The target is a Fis family transcriptional regulator from Cyanobacteriota.

Target sequence: MEPVSLIVTALTAGAVAAAKDTAEKGVKDTYQGLKTLIKRKFANDALAQAMVEAKPEDIKKAEGLLKDKIVEAGVDKDNEITKLAQDLLDKLQEQPGGQQIITQNISNVKYAATSGTGNASISGITEHGTSKDD

Starting nanobody, numbered sequentially along the chain: QVQLQESGGGLVQPGGSLRLSCAASGSIESILGMGWYRQPPGKQREWVATIFKGGPILYADSVKGRFAISRDNAKNTVYLQMNDLKPEDTAVYYCNAYEKNGESWGQGTQVTVSS

This is the structural model for those sequences.
Amino acid sequence: MEPVSLIVTALTAGAVAAAKDTAEKGVKDTYQGLKTLIKRKFANDALAQAMVEAKPEDIKKAEGLLKDKIVEAGVDKDNEITKLAQDLLDKLQEQPGGQQIITQNISNVKYAATSGTGNASISGITEHGTSKDD
Amino acid sequence: QVQLQESGGGLVQPGGSLRLSCAASGSIESILGMGWYRQPPGKQREWVATIFKGGPILYADSVKGRFAISRDNAKNTVYLQMNDLKPEDTAVYYCNAYEKNGESWGQGTQVTVSS
């Protein structure tokens, strides 16, 4: 999964998972750590900070602007952030129902989607963290 | 480029209400979101509220429950209904529009909350 989509997926799936009463402490802690690191990159952008804290459905609807802010602030180039986003998705895959949460909240690459050879078909589906699981 | 025209500022007593308007013109199809910032006297400009193209609305914690942002798509206008106004809401209020590769700003409208 490309870094921008990885980060957005981790934020939305993390928000859903961390809110559950069955959420493991590791999932909650990793999600909070991810938000903290991302908000540091957005230190001078209160709107972007608020988007990071928004409900999953609101993030998904405002996804285009959030992705642009991620690129503008270099969030997608930060190895600590991308590693933590991946760690969060890995922890979600280990808990019951976690793969379904990831699948339902996967960041859609359709805003960049093209047919034929489209970049959206590229790295949008991997076996790690974004695999479709029935 | 997007051009933004603000209106509706003024003087109001504590507990009162005002409604700000921001009309957008120009390349409005490129707008991803519109919102309001404010600059209190002697302080840095701070974010207030944003409404996104897809409908989501976000507020700063300091205005939640008192302010309501809305959009009239036919007029390309965003409104900020400000209720239960307090002296700390005194500021120049700026409309802004986010686009993929930039943002546009209005000239600002003064809101003064004073007894």

Every structure and binding outcome here is a computational prediction, not a measurement.

Trial 1. The binder's L58, in CDR2, rests against target A50 and M51. How would you rate L58->I as a change to binding?

Prediction: Very harmful, most likely. The variant has no reliable pose, so the starting design remains the reference, the best so far. Isoleucine is just as hydrophobic but branches nearer the backbone, which suggests that shape matters here.

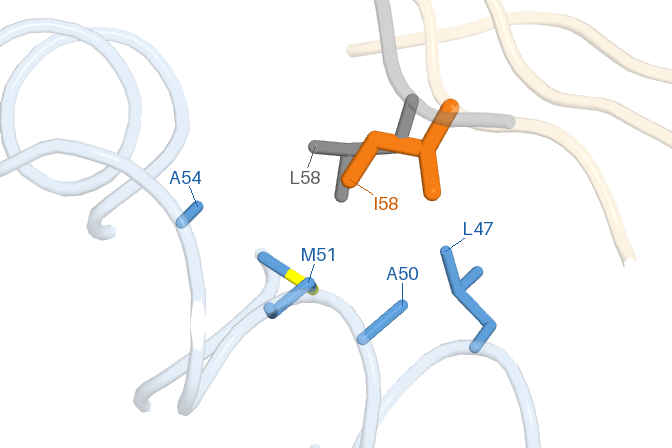
L58->I beside target L47, A50, M51 and A54, with the old side chain gray, the new one orange and target residues blue. The close-ups each come from a single predicted structure, whose polar contacts are dashed; a bond that most other predictions lack is treated as absent in the text.

Trial 2. In CDR2, G54 grazes target K61, while P56 lies against target D58 and K61. Do G54->D and P56->L together make a stronger binder?

Prediction: Yes, stronger, and the pair becomes the reference. D54 now sits against target K61 and L56 keeps proline's partners, though the binder's K100 loses its salt bridge to target D68. The added side chain at 54 may help, especially an acidic one near lysine, but the two effects cannot be separated.

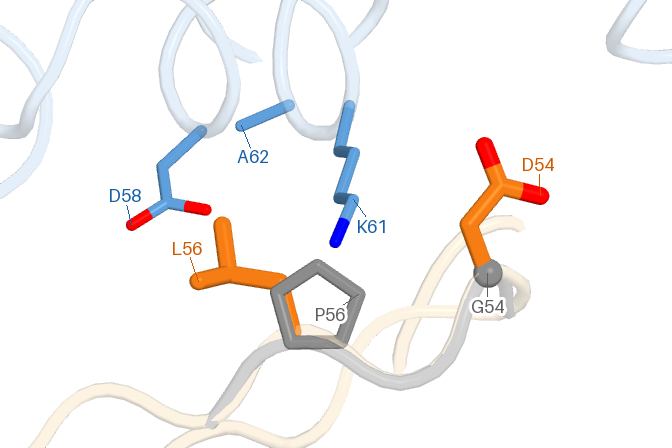
G54->D and P56->L, with the designs superimposed, near target D58, K61 and A62.

Trial 3. N101, in CDR3, has no consistent contact with the target. Is N101->G expected to enhance or reduce affinity?

Prediction: Expected to enhance it, and G101 joins the reference. The binder repositions, with glycine just brushing target D68. So light a contact explains little, but a smaller residue may let the loop settle more comfortably.

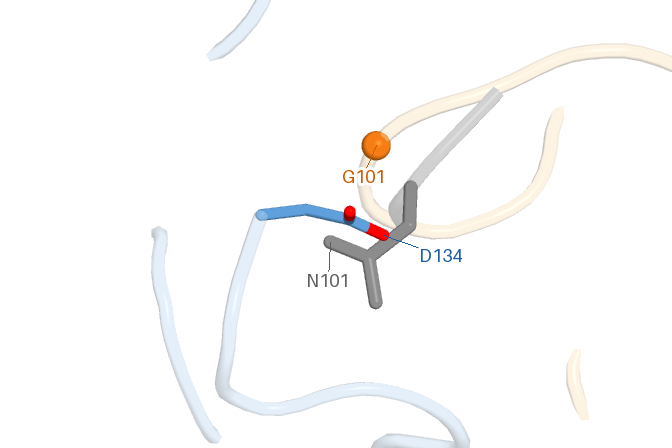
N101->G, with the designs superimposed, alongside target D134.

Trial 4. L32, in CDR1, lightly touches target L65 and D68. F52, in CDR2, nestles against target M51, A62 and L65. Do L32->H and F52->Y push affinity up or down?

Prediction: Sharply down. No dependable pose emerges, and the reference stands. Both substitutions put polar groups near nonpolar target side chains, and either could be responsible.

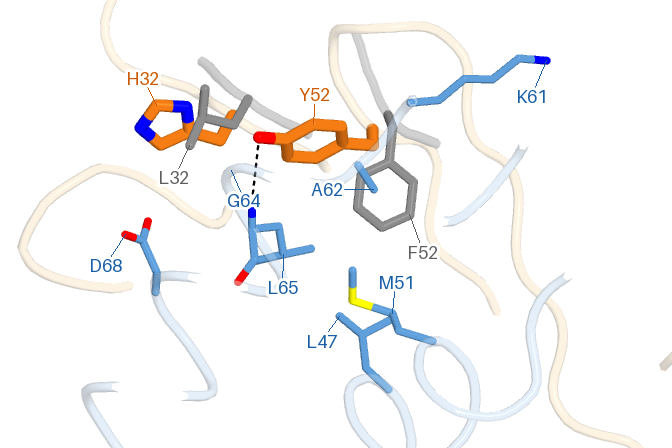
L32->H and F52->Y amid target L47, M51, K61, A62, G64, L65 and D68.

Trial 5. F52 covers target M51, A62 and L65, its neighbor K53 makes no lasting contact, and E99 in CDR3 skims target D68. How do F52->Q, K53->V and E99->H rate together?

Prediction: Very harmful, most likely. The complex is too uncertain to read, and the set is dropped. Trading a well-packed aromatic ring for a polar amide is the obvious suspect, although the other substitutions may contribute.

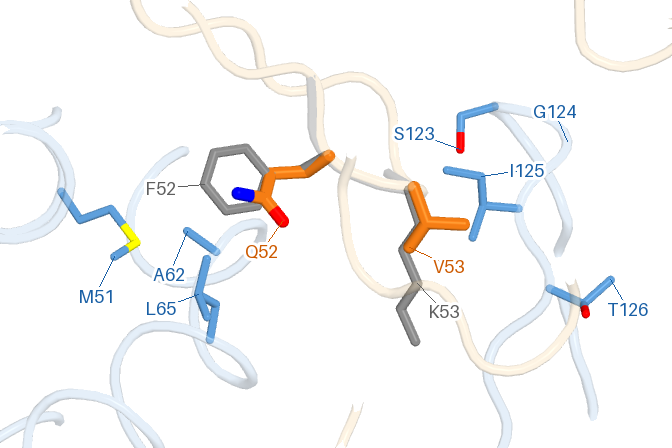
F52->Q and K53->V, with the designs superimposed, near target M51, A62, L65 and S123 to T126.

Trial 6. With the ring of F52 seated on target M51, A62 and L65, does F52->Y alone give a stronger binder?

Prediction: No, a much weaker one, with no trustworthy pose. F52 stays. Tyrosine adds only a hydroxyl, so this nonpolar patch probably lacks the room or the hydrogen-bond partner for it. That would suffice to explain trial 4, leaving the effect of L32->H unknown.

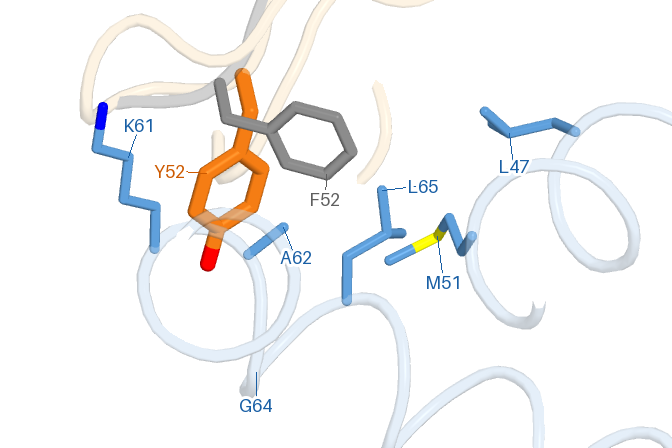
F52->Y among target L47, M51, K61, A62, G64 and L65.

Trial 7. Y98, in CDR3, leans on target L47, L65 and K69. Should Y98->M enhance or reduce affinity?

Prediction: Expected to reduce it, so the reference keeps Y98. Methionine still reaches both target leucines, but contact with K69 goes and the binder shifts. A slim, flexible chain probably covers this surface less well than a broad ring.

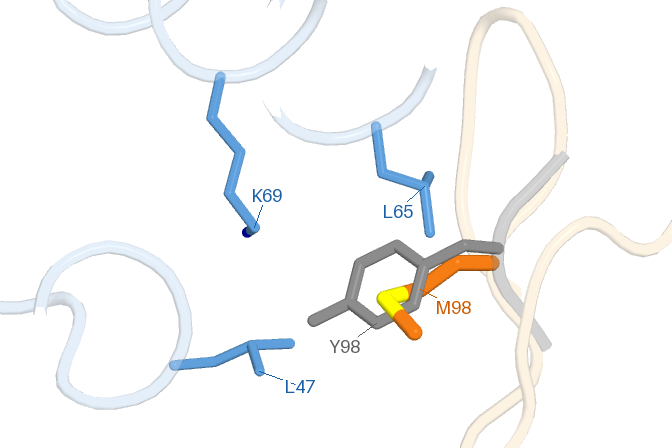
Y98->M next to target L47, L65 and K69.

Trial 8. G33, in CDR1, makes no regular contact with the target. Which way does G33->A move affinity?

Prediction: Up, and A33 enters the reference. Alanine just reaches target L65. Its methyl group may fill a little space beside that leucine, or it may steady the backbone, since alanine allows fewer conformations than glycine.

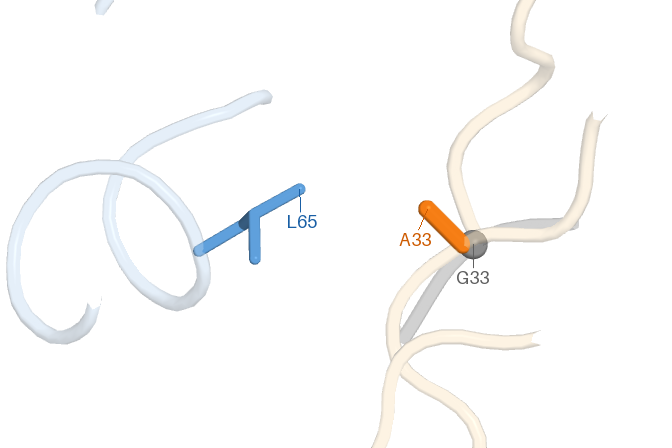
G33->A beside target L65.

Trial 9. The binder's L56 lies against target D58 and K61. How would you rate L56->K?

Prediction: Very harmful, most likely. The variant finds no convincing pose and is discarded. Lysine could in principle pair with target D58, but it would also bring a positive charge close to K61. That repulsion, or the loss of leucine's nonpolar packing, may outweigh any attraction.

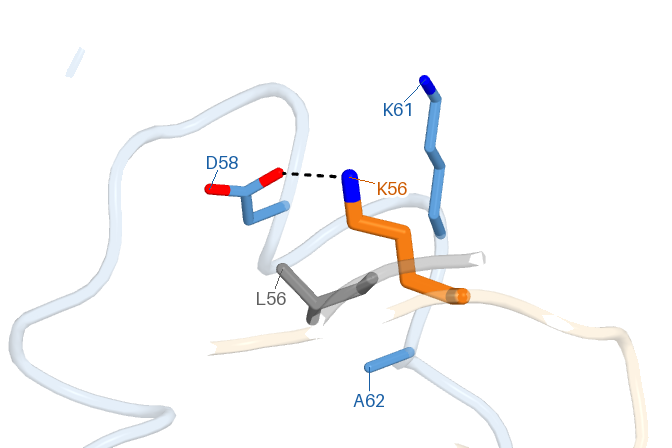
L56->K near target D58, K61 and A62.

Trial 10. L56 contacts target D58 and K61, and L58 contacts target A50 and M51. In the current reference, the backbone of G101 hydrogen-bonds to target D68. Do L56->K, L58->P and G101->T make a stronger binder?

Prediction: No, a far weaker one, without a credible pose, and the reference holds. L56->K was enough for this on its own. Proline may also distort the strand at 58, but the trial reveals little about that or about threonine at 101.

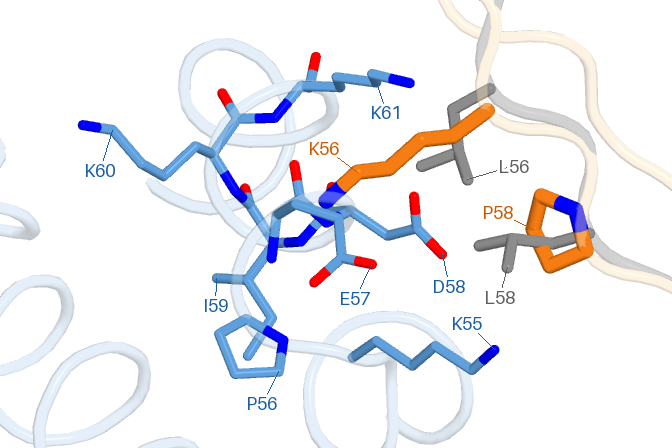
L56->K and L58->P, with the designs superimposed, along target K55 to K61.

Trial 11. A33 brushes target L65, F52 sits on target M51, A62 and L65, and L56 meets target D58 and K61. Is the combination of A33->P, F52->D and L56->R expected to enhance or reduce affinity?

Prediction: Expected to reduce it greatly. The binder cannot be placed with confidence, and nothing is kept. Each substitution is a plausible cause: proline constrains the backbone, aspartate puts charge on a greasy patch, and arginine repeats the positive charge near target K61.

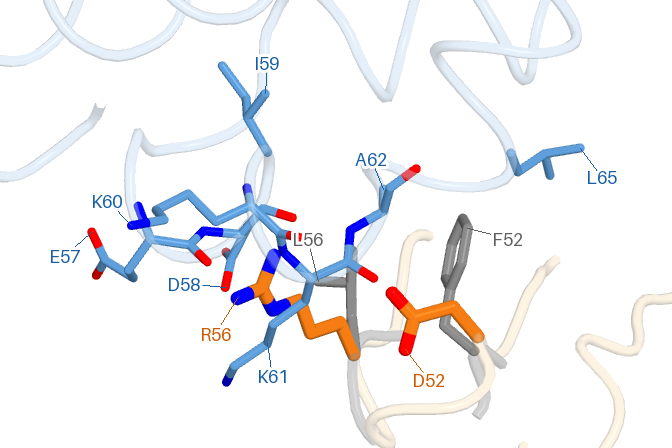
F52->D and L56->R, with the designs superimposed, near target E57 to A62 and L65.

Trial 12. F52 touches target M51, A62 and L65, D54 touches target K61, and Y98 touches target L47, L65 and K69. Do F52->V, D54->Y and Y98->F send affinity up or down?

Prediction: Far down, leaving the reference unchanged. Y54 and F98 keep their predecessors' partners, but V52 reaches only target A62. The binder's L56 also loses target K61, and its L58 loses target A50. The contacts point toward valine being too small for the patch, though it is not tested alone.

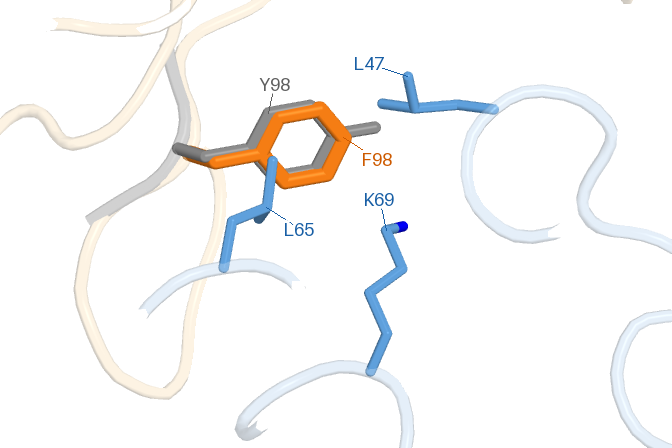
Y98->F beside target L47, L65 and K69.

Trial 13. Within CDR2, F52 rests on target M51, A62 and L65, D54 on target K61, and L56 on target D58 and K61. How do F52->Y, D54->G and L56->W rate as a set?

Prediction: Very harmful, most likely. There is no well-defined pose, and the set is rejected. F52->Y had this effect by itself, so the simplest reading is that the other two substitutions fail to rescue it.

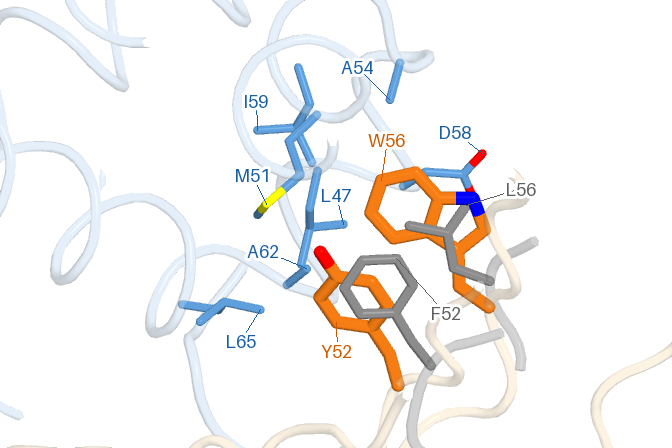
F52->Y and L56->W among target L47, M51, A54, D58, I59, A62 and L65.

Trial 14. D54 lies against target K61, while I31 in CDR1 and G102 in CDR3 have no stable target contacts. Is a variant with I31->L, D54->W and G102->I a stronger binder?

Prediction: Yes, stronger, and all three pass into the reference. W54 spreads across target D58, K61 and A62 and hydrogen-bonds to D58. As the binder shifts, Y98 gains a hydrogen bond to target D68. Meanwhile T50 and Y98 let go of target L47, and L56 leaves target K61.

Tryptophan offers a broad face for packing and an NH that can donate to a carboxylate, making it the likeliest contributor. L31 and I102 still make no lasting contact, but could act through loop shape.

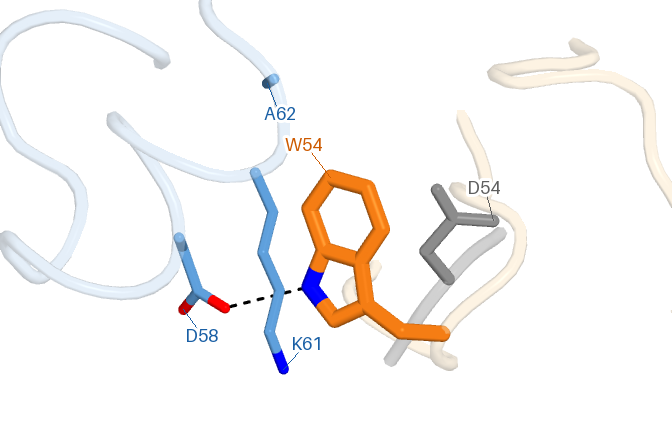
D54->W against target D58, K61 and A62.

Trial 15. L56 now rests on target D58, L58 sits on target A50 and M51, and S104 in CDR3 has no consistent contact. Should L56->V, L58->F and S104->L enhance or reduce affinity?

Prediction: Expected to reduce it, so the reference stays. F58 adds target L47 and A54 to its partners, V56 touches target D58 and K61, and L104 stays uninvolved. In the shifted pose, L32 picks up target G64 and T50 regains target L47.

However, F52 loses target M51, and W54 loses both its packing and its hydrogen bond with target D58. The larger ring at 58 may lever these residues out of place, costing more than the new contacts return.

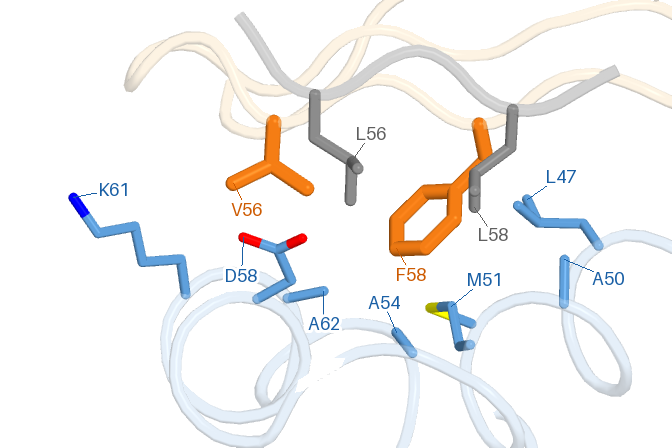
L56->V and L58->F near target L47, A50, M51, A54, D58, K61 and A62.

Trial 16. E103, in CDR3, makes no persistent contact with the target. Does E103->K push affinity up or down?

Prediction: Neither direction, it seems, and the reference retains E103. K103 does form a salt bridge with target E72. Exposed ion pairs often yield little because water already solvates both charges well, which may be the case here.

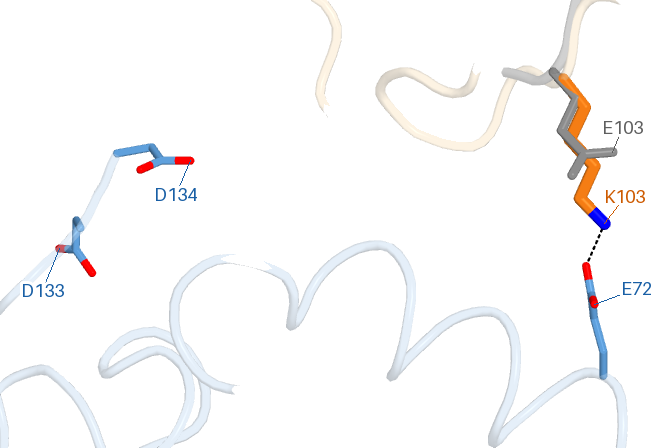
E103->K with target E72, D133 and D134.

Trial 17. Y98 now lies against target L65 and D68 and hydrogen-bonds to D68. How would you rate Y98->R?

Prediction: Harmful, most likely, so Y98 remains. Arginine keeps contact with target L65 but loses the hydrogen bond and brings its positive charge near target K69. The binder moves, and F52 slips off target M51. As with methionine, losing the ring probably hurts, here with repulsion added.

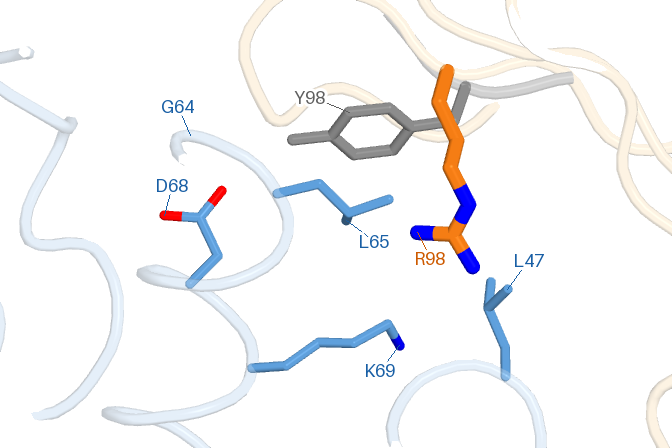
Y98->R among target L47, G64, L65, D68 and K69.

Trial 18. G101 makes glancing contact with target D68, T130 and S131. Is the G101->S variant a stronger binder?

Prediction: No, it binds about as well, and the reference keeps G101. Serine hydrogen-bonds to target D68 and the pose adjusts. The bond may simply replace one to water, and the position seems to accept either small residue.

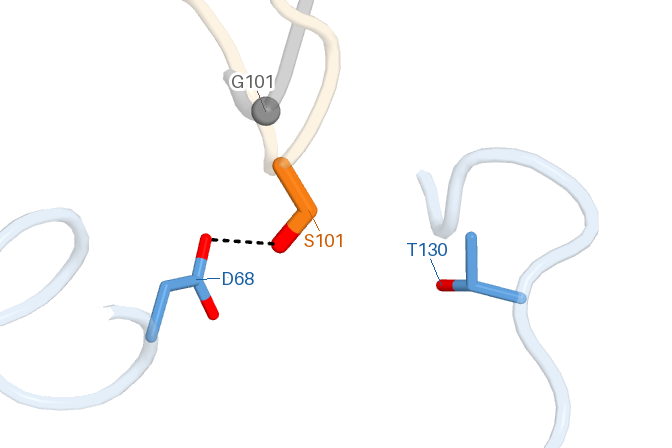
G101->S beside target D68 and T130.

The best design overall is the reference from trial 14. It carries I31->L, G33->A, G54->W (by way of aspartate), P56->L, N101->G and G102->I. Its modelled interface is confident, and it is predicted to bind far better than the starting nanobody.

Final sequence: QVQLQESGGGLVQPGGSLRLSCAASGSIESLLAMGWYRQPPGKQREWVATIFKWGLILYADSVKGRFAISRDNAKNTVYLQMNDLKPEDTAVYYCNAYEKGIESWGQGTQVTVSS

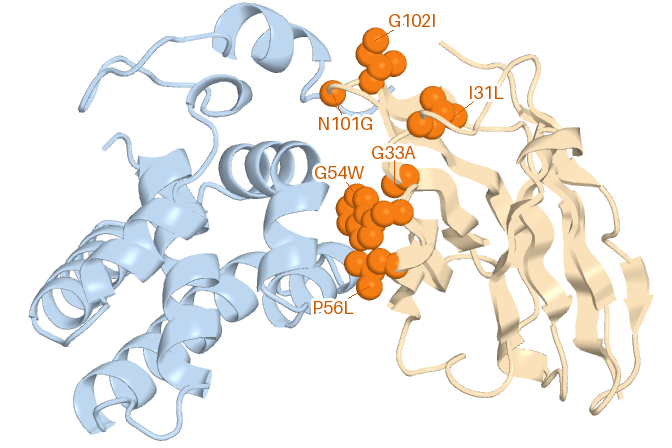
The whole final complex, with the target pale blue, the binder pale orange and side chains that differ from the start shown as orange spheres.

The predictions favor a closely fitted hydrophobic core on the target's helices. The binder's framework W47 covers target A46, L47 and A50, though it is never varied. Position 52 favors phenylalanine against target M51, A62 and L65, and every variant that replaces it fares far worse. Position 58 favors leucine over target A50 and M51, where even isoleucine is poorly tolerated.

Around that core, the predictions favor residues that combine packing with a hydrogen bond to a target aspartate: W54 with D58, and Y98 with D68. Leucine suits binder position 56, beside target D58. Small residues suit the margins, with alanine at 33 and glycine or serine at 101.

The changes to avoid are added polarity at 52, positive charge at 56 or 98 near the target's lysines, and loss of the ring at 98. An extra salt bridge or hydrogen bond at the edge brings no clear predicted gain, and new contacts appear to be a poor trade when they loosen F52 and W54.